The target is a mannose-6-phosphate isomerase of the cupin superfamily, possibly a single domain of it: MVYQINIEKETLNNNYFRKVLNTTNTQQLVVMSIKPGENIPSEIHPKIDQFIRVEKGNIIAKINGIETNKLSDGDAIMIPANTQHEIINPSTTEHCKLYTIYSPPNHPPNRVDIEKPKEDEHEDEKYEKKYLKYKNKYLLLKKSEQ

The starting binder is an antibody Fv, numbered sequentially along each chain: VH: QVQLVQSGAEVKKPGESVKVSCKASGYTFTRYVMHWVRQAPGQGLEWMGWIFPKKGYTQYNEKFKGRVTITADKSTSTAYMELSSLRSEDTAVYYCARLGKNGYYWGQGTTVTVSS VL: DIQMTQSPSSLSASVGDRVTITCKASQNILKLLAWYQQKPGKAPKLLISSASKLQSGVPSRFSGSGSGTDFTLTISSLQPEDFATYFCQQLASNPQTFGQGTKVEIK

Folding the sequences together gives this model.
């Protein structure tokens, strides 16, 4: 189905950390609001290209461990598959409003995260959720030391 | 004090395989990509591939297609690089390197000598 | 693949000289470039990240500049311990690639 919006308005009006707006077989459109000092945690997508455009505010992208120049209103970055990346809001006071396109889709079609998920990307916690799905009673304890 | 400690030097014959280990300490092993890079005598550095231990994702330089395998053991915080069907031109120092905040942090290197 | 070309491949200099090494990328790599120092028999040592960020513990006589395709490492006053080979590395694309190196030798 054709999906038509004003992406600037949707992005600026979004207050959720992440909200999937639309998903097709080959693309996924997501709006994000990143609080001061918050980040999108470091990740690698082996088969997904990710486009990011800042509507308001600033980010610094860390690409393979190295920071890019700051991206501000209207700036964009395209991150190819197999590229380790982290997205950081360097502001101490202002939210960053951005939208991103995953090609192909990355998240469940109707995902909304009101706030940044806790380190649920921790391997142990993700593994525990998988076991609970099949066992209905058991949790694997997250093991990340530091 | 990130530390990457590699296995000792190896002498091999053409056609054999070598497996170099890299034990990591001082950081959360699963959160950082581990790279393998080699340097032939008197030559520059050549990227071989990487592993992301959290997910087991790998990517290899096509130059080594089918000859290189990179693995990780999360329980021992150890990465491995195996190079098969060795040739004399595979004589090099092999490094593991962690993708860090600001670039690579390197292991001490493992000399692999391939001679008949 | 992104090719990294260093100039010169070698140079001779005296203690106290100003040394400039360049690195050119075949494509725009923004500032996603690192500089390394390597002495014989040793692993490379990171000097500069993000083209211009000096690493902790690296002497201030080292500096980096550039963005896009053209990058420079400068040693403002060469010291005896600076005689080594220097490499650039691009981190913008996989496979990540290195310059061929610049050997800095005593004149």
């Amino acid at each position: 189905m054709v999906y038509q919006i004003n992406i600037e308005k949707e992005t600026l009006n979004n207050n959720y950390f992440r909200k999937v707006l639309n998903t097709t077989n080959t693309q996924q459109l997501v709006v994000m609001s990143i609080k001061p000092g918050e980040n999108i945690p470091s990740e690698i997508h082996p088969k997904i290209d990710q486009f990011i455009r800042v509507e308001k505010g600033n980010i610094i992208a860390k690409i393979n461990g190295i920071e890019t120049n700051k991206l501000s209103d209207g700036d964009a970055i395209m991150i190819p598959a197999n590229t380790q990346h982290e997205i950081i809001n360097p502001s101490t006071t202002e939210h960053c409003k951005l939208y991103t396109i995953y090609s192909p889709p990355n998240h469940p079609p109707n995902r909304v995260d009101i706030e940044k998920p806790k380190e649920d990307e921790h391997e142990d916690e993700k593994y525990e959720k998988k076991y609970l799905k099949y066992k209905n009673k058991y949790l694997l304890l997250k093991k990340s030391e530091q | 004090q990130v530390q990457l400690v590699q296995s000792g030097a190896e002498v091999k014959k053409p056609g054999e395989s070598v497996k170099v280990s890299c034990k990591a300490s001082g950081y959360t092993f699963t959160r950082y990509v581990m790279h393998w890079v080699r340097q032939a005598p008197g030559q520059g550095l050549e990227w071989m591939g990487w592993i992301f231990p959290k997910k087991g994702y790998t990517q290899y330089n096509e130059k080594f297609k089918g000859r290189v395998t990179i693995t990780a053991d999360k329980s021992t915080s150890t990465a491995y690089m195996e190079l098969s069907s060795l040739r004399s031109e595979d004589t090099a120092v092999y490094y593991c390197a962690r993708l860090g905040k600001n670039g690579y942090y390197w292991g001490q290197g493992t000399t692999v000598t391939v001679s008949s | 693949d992104i090719q990294m070309t260093q100039s010169p491949s070698s140079l001779s200099a005296s203690v106290g000289d100003r040394v400039t090494i360049t690195c050119k990328a075949s494509q725009n790599i923004l500032k996603l470039l690192a500089w390394y120092q390597q002495k014989p028999g040793k692993a490379p040592k990171l000097l500069i990240s993000s083209a211009s960020k000096l690493q902790s513990g690296v002497p201030s006589r080292f500096s980096g500049s550039g963005s896009g395709t053209d990058f420079t490492l400068t040693i403002s006053s060469l010291q005896p311990e600076d005689f080594a080979t220097y490499f650039c590395q691009q981190l913008a694309s996989n496979p990540q690639t290195f310059g061929q190196g610049t050997k800095v030798e005593i004149k």

The site is mostly loops. The light chain faces the target stretch from Lys62 to Asn69, which runs from a strand into a loop. The heavy chain covers target Ile44, Pro46, Asn82 and Gln84, with a helix bearing Asp124, Tyr127 and Glu128 nearby. All structures and changes in binding described here are computed, and none is measured.

The first round makes the light-chain substitution Lys31Asn in CDR-L1, where lysine lies against target Thr68 and Asn69 and hydrogen-bonds to the latter. The result is a large predicted gain and becomes the running best. Asparagine keeps the Thr68 contact and the Asn69 bond, and adds a hydrogen bond to the backbone of target Glu67. A short amide seems well placed to pair with this loop's main chain.

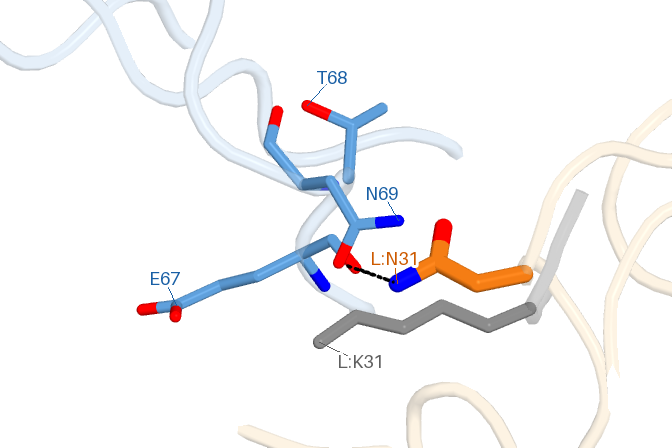
Light-chain Lys31Asn beside target Glu67, Thr68 and Asn69, with the old side chain in gray, the new one in orange and the target's residues in blue. Dashes in these pictures mark polar contacts in a single prediction; only those that persist from model to model count as bonds in the text.

Next comes light-chain Ser50Thr in CDR-L2, where serine also hydrogen-bonds to the backbone of target Glu67. This variant is expected to be a much weaker binder. Its pose is too uncertain to show contacts. Threonine retains a hydroxyl, so its extra methyl group may be crowding a tight spot.

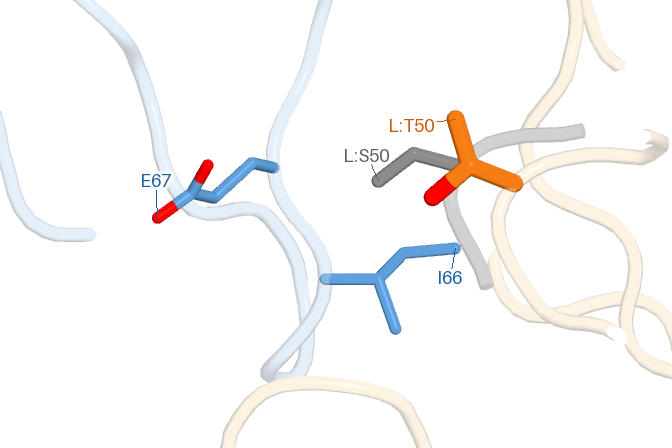
Light-chain Ser50Thr with target Ile66 and Glu67.

Light-chain Leu32Tyr replaces a CDR-L1 leucine nestled against target Ile63, Ile66 and Thr68. A large predicted loss follows. The complex cannot be modelled reliably, but a plausible explanation is that the long, rigid ring does not fit the hydrophobic patch that leucine occupies.

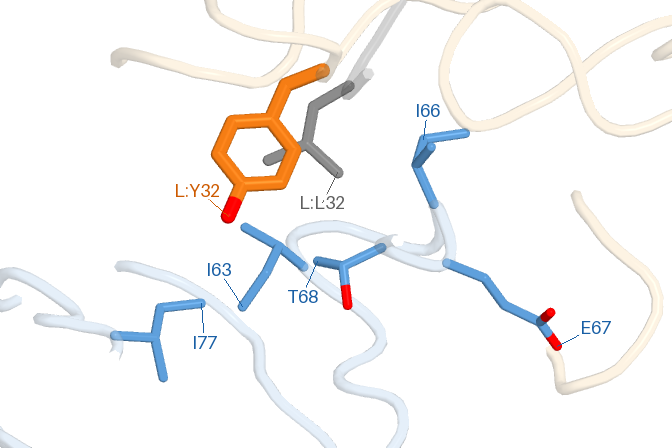
Light-chain Leu32Tyr with target Ile63, Ile66, Glu67, Thr68 and Ile77.

In CDR-H1, heavy-chain Val33Tyr enlarges a residue that only grazes target Ile44 and Gln84. Predicted binding falls sharply. Tyrosine packs against both and hydrogen-bonds to the Ile44 backbone, but heavy-chain Phe52 loses its contact with Ile44. The ring may be displacing a useful neighbor, a reminder that new contacts can come at a cost elsewhere.

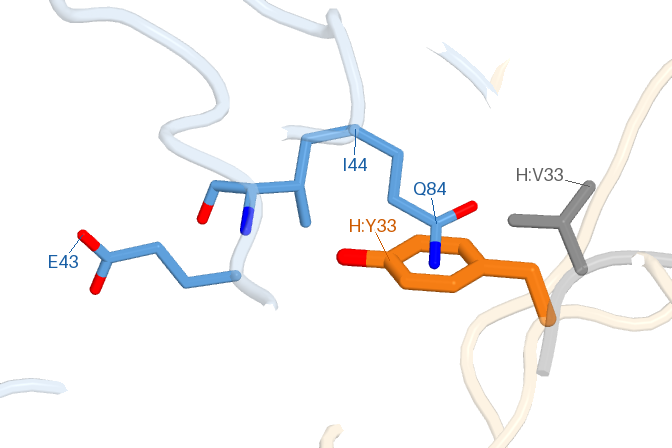
Heavy-chain Val33Tyr with target Glu43, Ile44 and Gln84.

Heavy-chain Gln59Tyr changes a CDR-H2 residue resting on target Asn82. The variant is expected to be a stronger binder and takes over as the running best. Tyrosine rests on the same asparagine, and light-chain Gln96 now meets target Asn64. The ring probably offers a broader, less flexible packing surface, and it may help the two chains settle against the target.

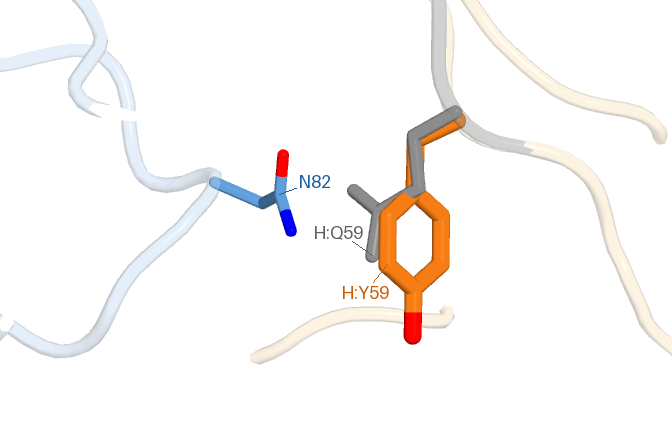
Heavy-chain Gln59Tyr with target Asn82, the old binder superposed on the new pose.

In the same loop, heavy-chain Tyr57Arg replaces a ring that now touches both Ile44 and Pro46 of the target. The outcome is a predicted loss. Arginine keeps only the Pro46 contact, and light-chain Gln96 parts from target Asn64. A flexible, charged side chain is likely a poorer cover for this nonpolar surface than an aromatic ring.

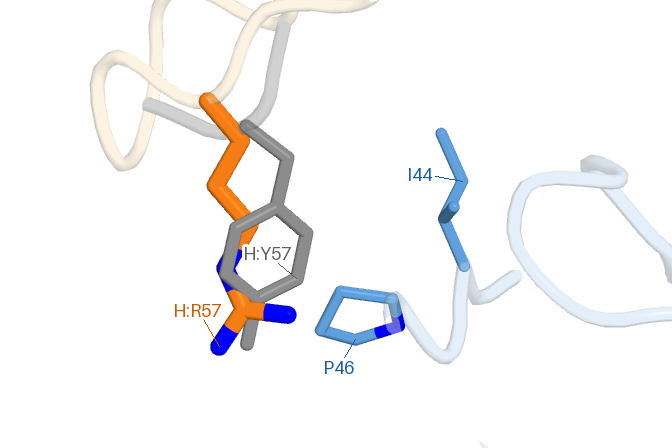
Heavy-chain Tyr57Arg with target Ile44 and Pro46.

The following round tries heavy-chain Trp50Leu, at a CDR-H2 tryptophan that spans target Ile44 and Asn82. The leucine variant is expected to be a weaker binder. It still touches Ile44 but no longer reaches Asn82, which suggests that the breadth of the indole ring matters along with its hydrophobicity.

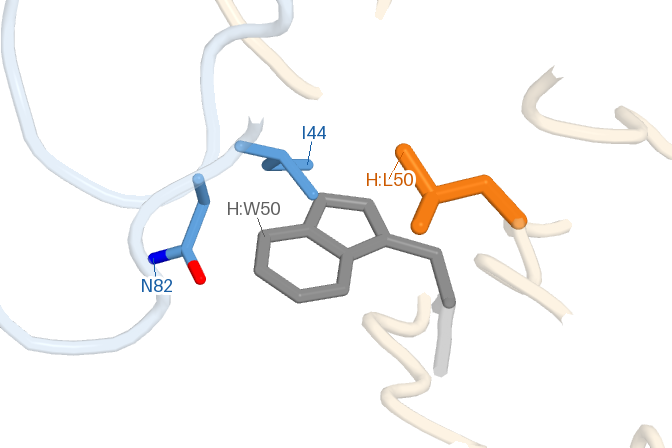
Heavy-chain Trp50Leu with target Ile44 and Asn82.

Heavy-chain Phe52Asn alters another CDR-H2 residue that leans on target Ile44. This brings a predicted loss. Asparagine finds no lasting contact, and heavy-chain Tyr57 also comes away from Ile44. Heavy-chain Val33 and Leu99 gain contacts with target Ile44 and Gln84, respectively, but these apparently cannot replace the aromatic packing.

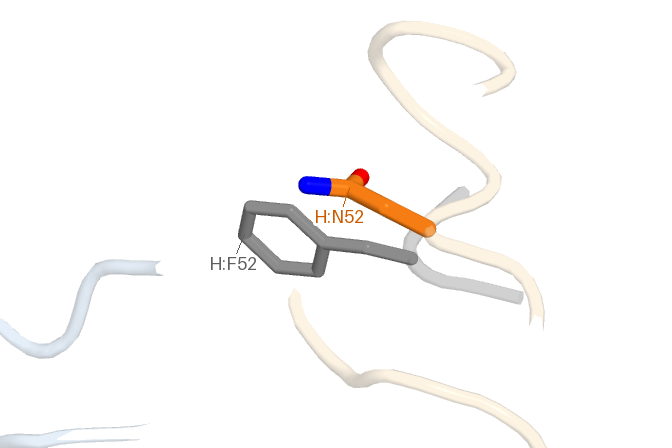
Heavy-chain Phe52Asn, the old binder superposed on the new pose, with no target residue near enough to draw.

Light-chain Leu32Thr returns to the leucine on target Ile63, Ile66 and Thr68, this time with a smaller, more polar residue. Much weaker binding is predicted. Threonine merely brushes Ile66 and Thr68, and heavy-chain Leu99 loses contact with target Asn64. The side chain seems too short to fill the patch.

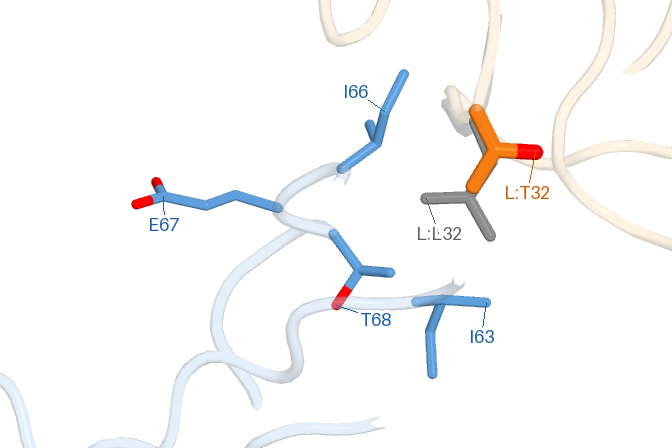
Light-chain Leu32Thr with target Ile63, Ile66, Glu67 and Thr68.

Light-chain Leu32Ala trims that same leucine to a methyl group. The predicted loss is again large. Alanine scarcely reaches target Ile66, and other light-chain contacts disappear: Asn31 with target Thr68, Gln96 with target Asn64, and the salt bridge from Lys53 to target Glu67. Taken together, the tyrosine, threonine and alanine results suggest that leucine fits this patch closely and helps hold its neighbors in place.

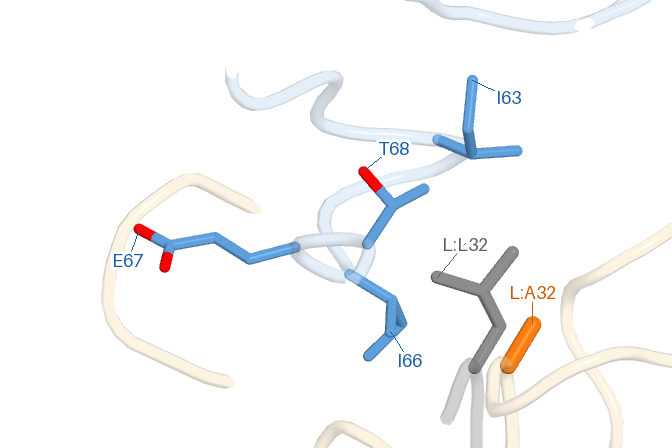
Light-chain Leu32Ala with target Ile63, Ile66, Glu67 and Thr68.

Light-chain Ser50Lys puts a long, positive side chain in place of the serine bonded to the backbone of target Glu67. The design is expected to be a far weaker binder. Lysine lies along target Ile66 and Glu67 and bonds to the Thr68 backbone instead. Light-chain Asn31 regains a bond to target Asn69, absent in the running best, but loses its Glu67 bond, and both it and light-chain Leu32 stop packing against Thr68. As with threonine, anything bulkier than serine may disturb this close fit.

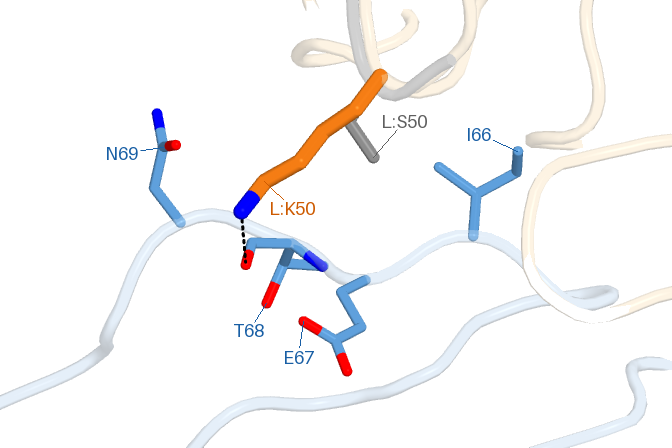
Light-chain Ser50Lys with target Ile66, Glu67, Thr68 and Asn69.

At the edge of the site, heavy-chain Thr28Ile changes a CDR-H1 residue in glancing contact with target Tyr127. Predicted binding is essentially unchanged, and threonine stays. Isoleucine packs against target Glu128 on the helix, but a nonpolar group beside a charged residue at the rim probably adds little.

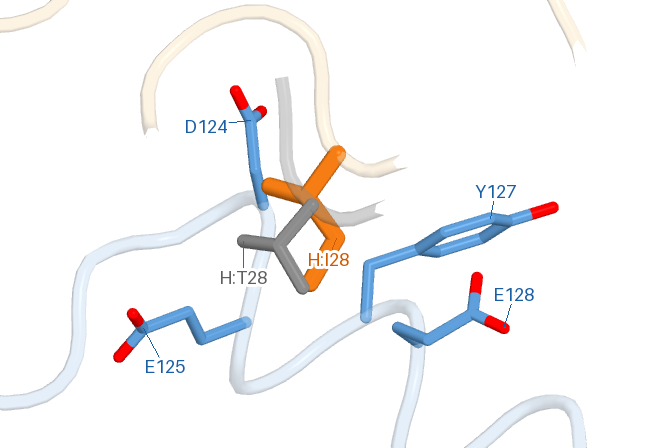
Heavy-chain Thr28Ile with target Asp124, Glu125, Tyr127 and Glu128.

Heavy-chain Lys54Arg keeps the charge of a CDR-H2 residue that just brushes target Glu123. The prediction is about level with the running best, which is retained. Arginine forms a salt bridge with target Glu43. Exposed ion pairs often gain little because water already solvates both partners well, and that may apply here.

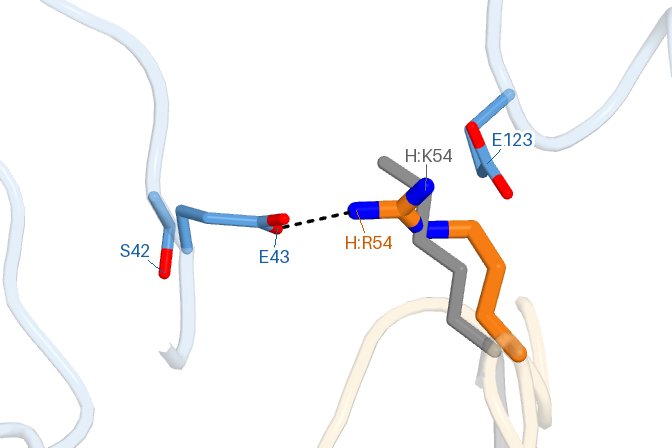
Heavy-chain Lys54Arg with target Ser42, Glu43 and Glu123, the old binder superposed on the new pose.

In CDR-H3, heavy-chain Leu99Thr shortens a side chain pressed against target Asn64 and Gly65. The substitution yields a predicted gain and enters the running best. Threonine makes only light contact with those residues and with target Gln84, so the contacts alone do not explain the result. Perhaps a smaller, more polar residue sits more easily beside this polar surface.

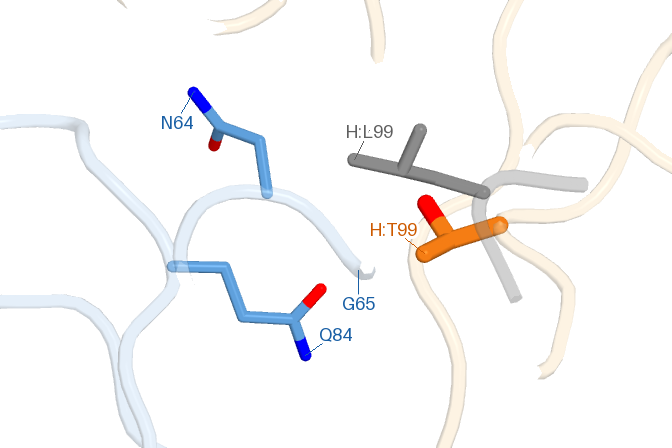
Heavy-chain Leu99Thr with target Asn64, Gly65 and Gln84.

Light-chain Leu91Asn tests a CDR-L3 leucine that packs against target Asn64 and Ile66 while its own backbone hydrogen-bonds to Asn64. The variant is expected to be a weaker binder. The backbone bond and the Ile66 contact survive, but the packing against Asn64 goes. Although similar in size, asparagine is probably too polar to replace leucine beside an isoleucine.

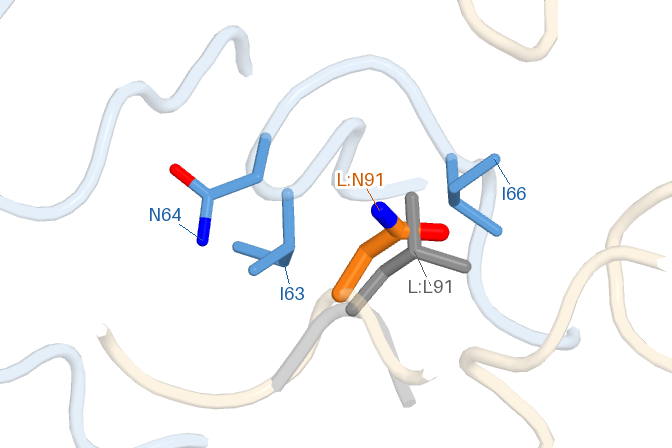
Light-chain Leu91Asn with target Ile63, Asn64 and Ile66.

Light-chain Asn31His revisits the asparagine that bonds to the backbone of target Glu67 and touches Thr68. The change is a predicted loss. Histidine instead packs against and bonds to target Asn69, much as the original lysine did, while heavy-chain Thr28 picks up a contact with target Asp124. Both lysine and histidine miss the Glu67 backbone, which points to that bond as asparagine's likely advantage.

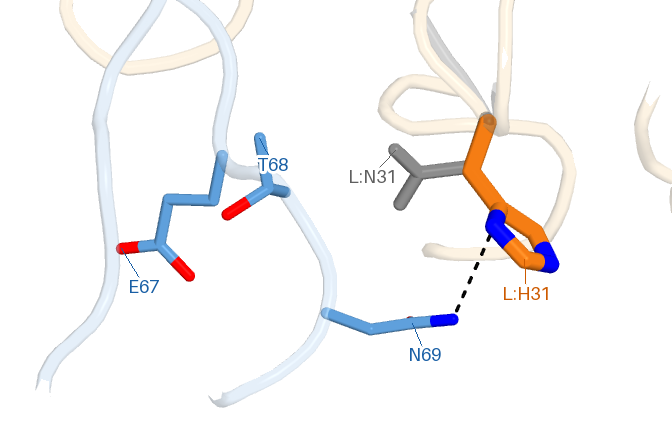
Light-chain Asn31His with target Glu67, Thr68 and Asn69.

Heavy-chain Asn102Glu adds a negative charge to CDR-H3, at a residue that only skims target Gly65 and Ile66. No clear change in binding is predicted, so asparagine remains. The glutamate lies near the like-charged target Glu67. It may be exposed or mobile enough to escape much repulsion, but it shows no benefit.

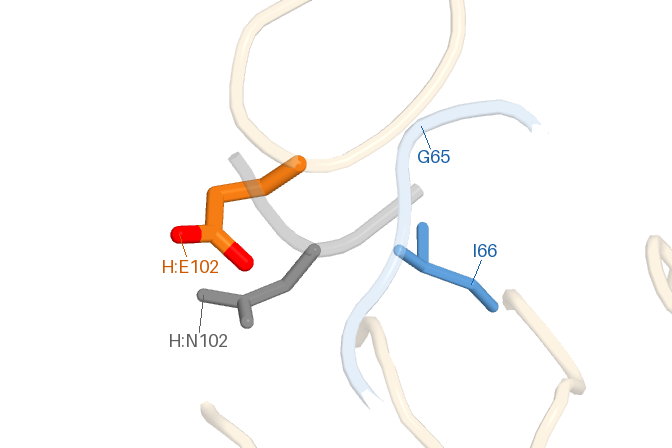
Heavy-chain Asn102Glu with target Gly65 and Ile66.

The best design overall carries light-chain Lys31Asn with heavy-chain Gln59Tyr and Leu99Thr. It is expected to be a much stronger binder than the starting antibody, and its interface is modelled with confidence.

Its sequence is: VH: QVQLVQSGAEVKKPGESVKVSCKASGYTFTRYVMHWVRQAPGQGLEWMGWIFPKKGYTYYNEKFKGRVTITADKSTSTAYMELSSLRSEDTAVYYCARTGKNGYYWGQGTTVTVSS VL: DIQMTQSPSSLSASVGDRVTITCKASQNILNLLAWYQQKPGKAPKLLISSASKLQSGVPSRFSGSGSGTDFTLTISSLQPEDFATYFCQQLASNPQTFGQGTKVEIK

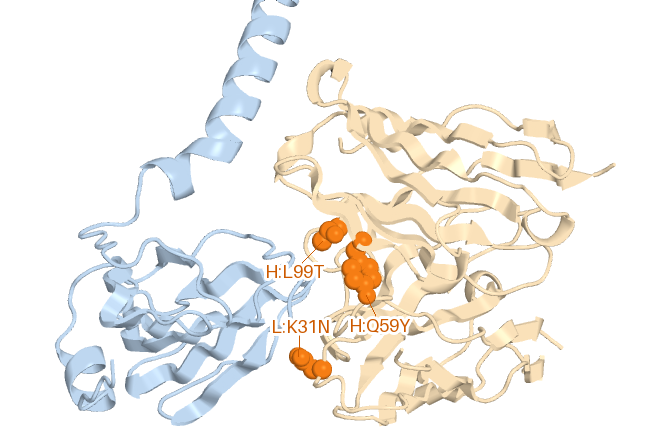
The final complex, with the target in pale blue, the binder in pale orange and the side chains that differ from the start as orange spheres.

Along the target's Ile63 to Asn69 stretch, the predictions favor a closely fitted light chain. Leucines at light-chain 32 and 91 cover the hydrophobic patch around target Ile66, while the small polar side chains of light-chain Asn31 and Ser50 bond to the backbone of target Glu67. Light-chain Lys53 pairs with that glutamate's charge. Avoid larger or smaller residues at light-chain 32, added bulk at 50, lysine or histidine at 31, and a polar amide at 91.

Around target Ile44, Pro46 and Asn82, the predictions favor the aromatic cluster of heavy-chain Trp50, Phe52, Tyr57 and Tyr59. Avoid trading these rings for smaller or charged side chains, or crowding them with another ring at heavy-chain 33. At heavy-chain 99, beside target Asn64 and Gly65, threonine is preferred to leucine.

The final model also has hydrogen bonds from light-chain Asn94 to the backbone of target Asn82 and from the backbone of heavy-chain Lys101 to target Lys62, plus a salt bridge from heavy-chain Lys54 to target Asp124. The substitutions tried at peripheral heavy-chain positions 28, 54 and 102 barely move predicted binding. What the predictions favor most is preserving the fit at the core, with aromatic cover on one side and snug aliphatic packing and backbone hydrogen bonds on the other.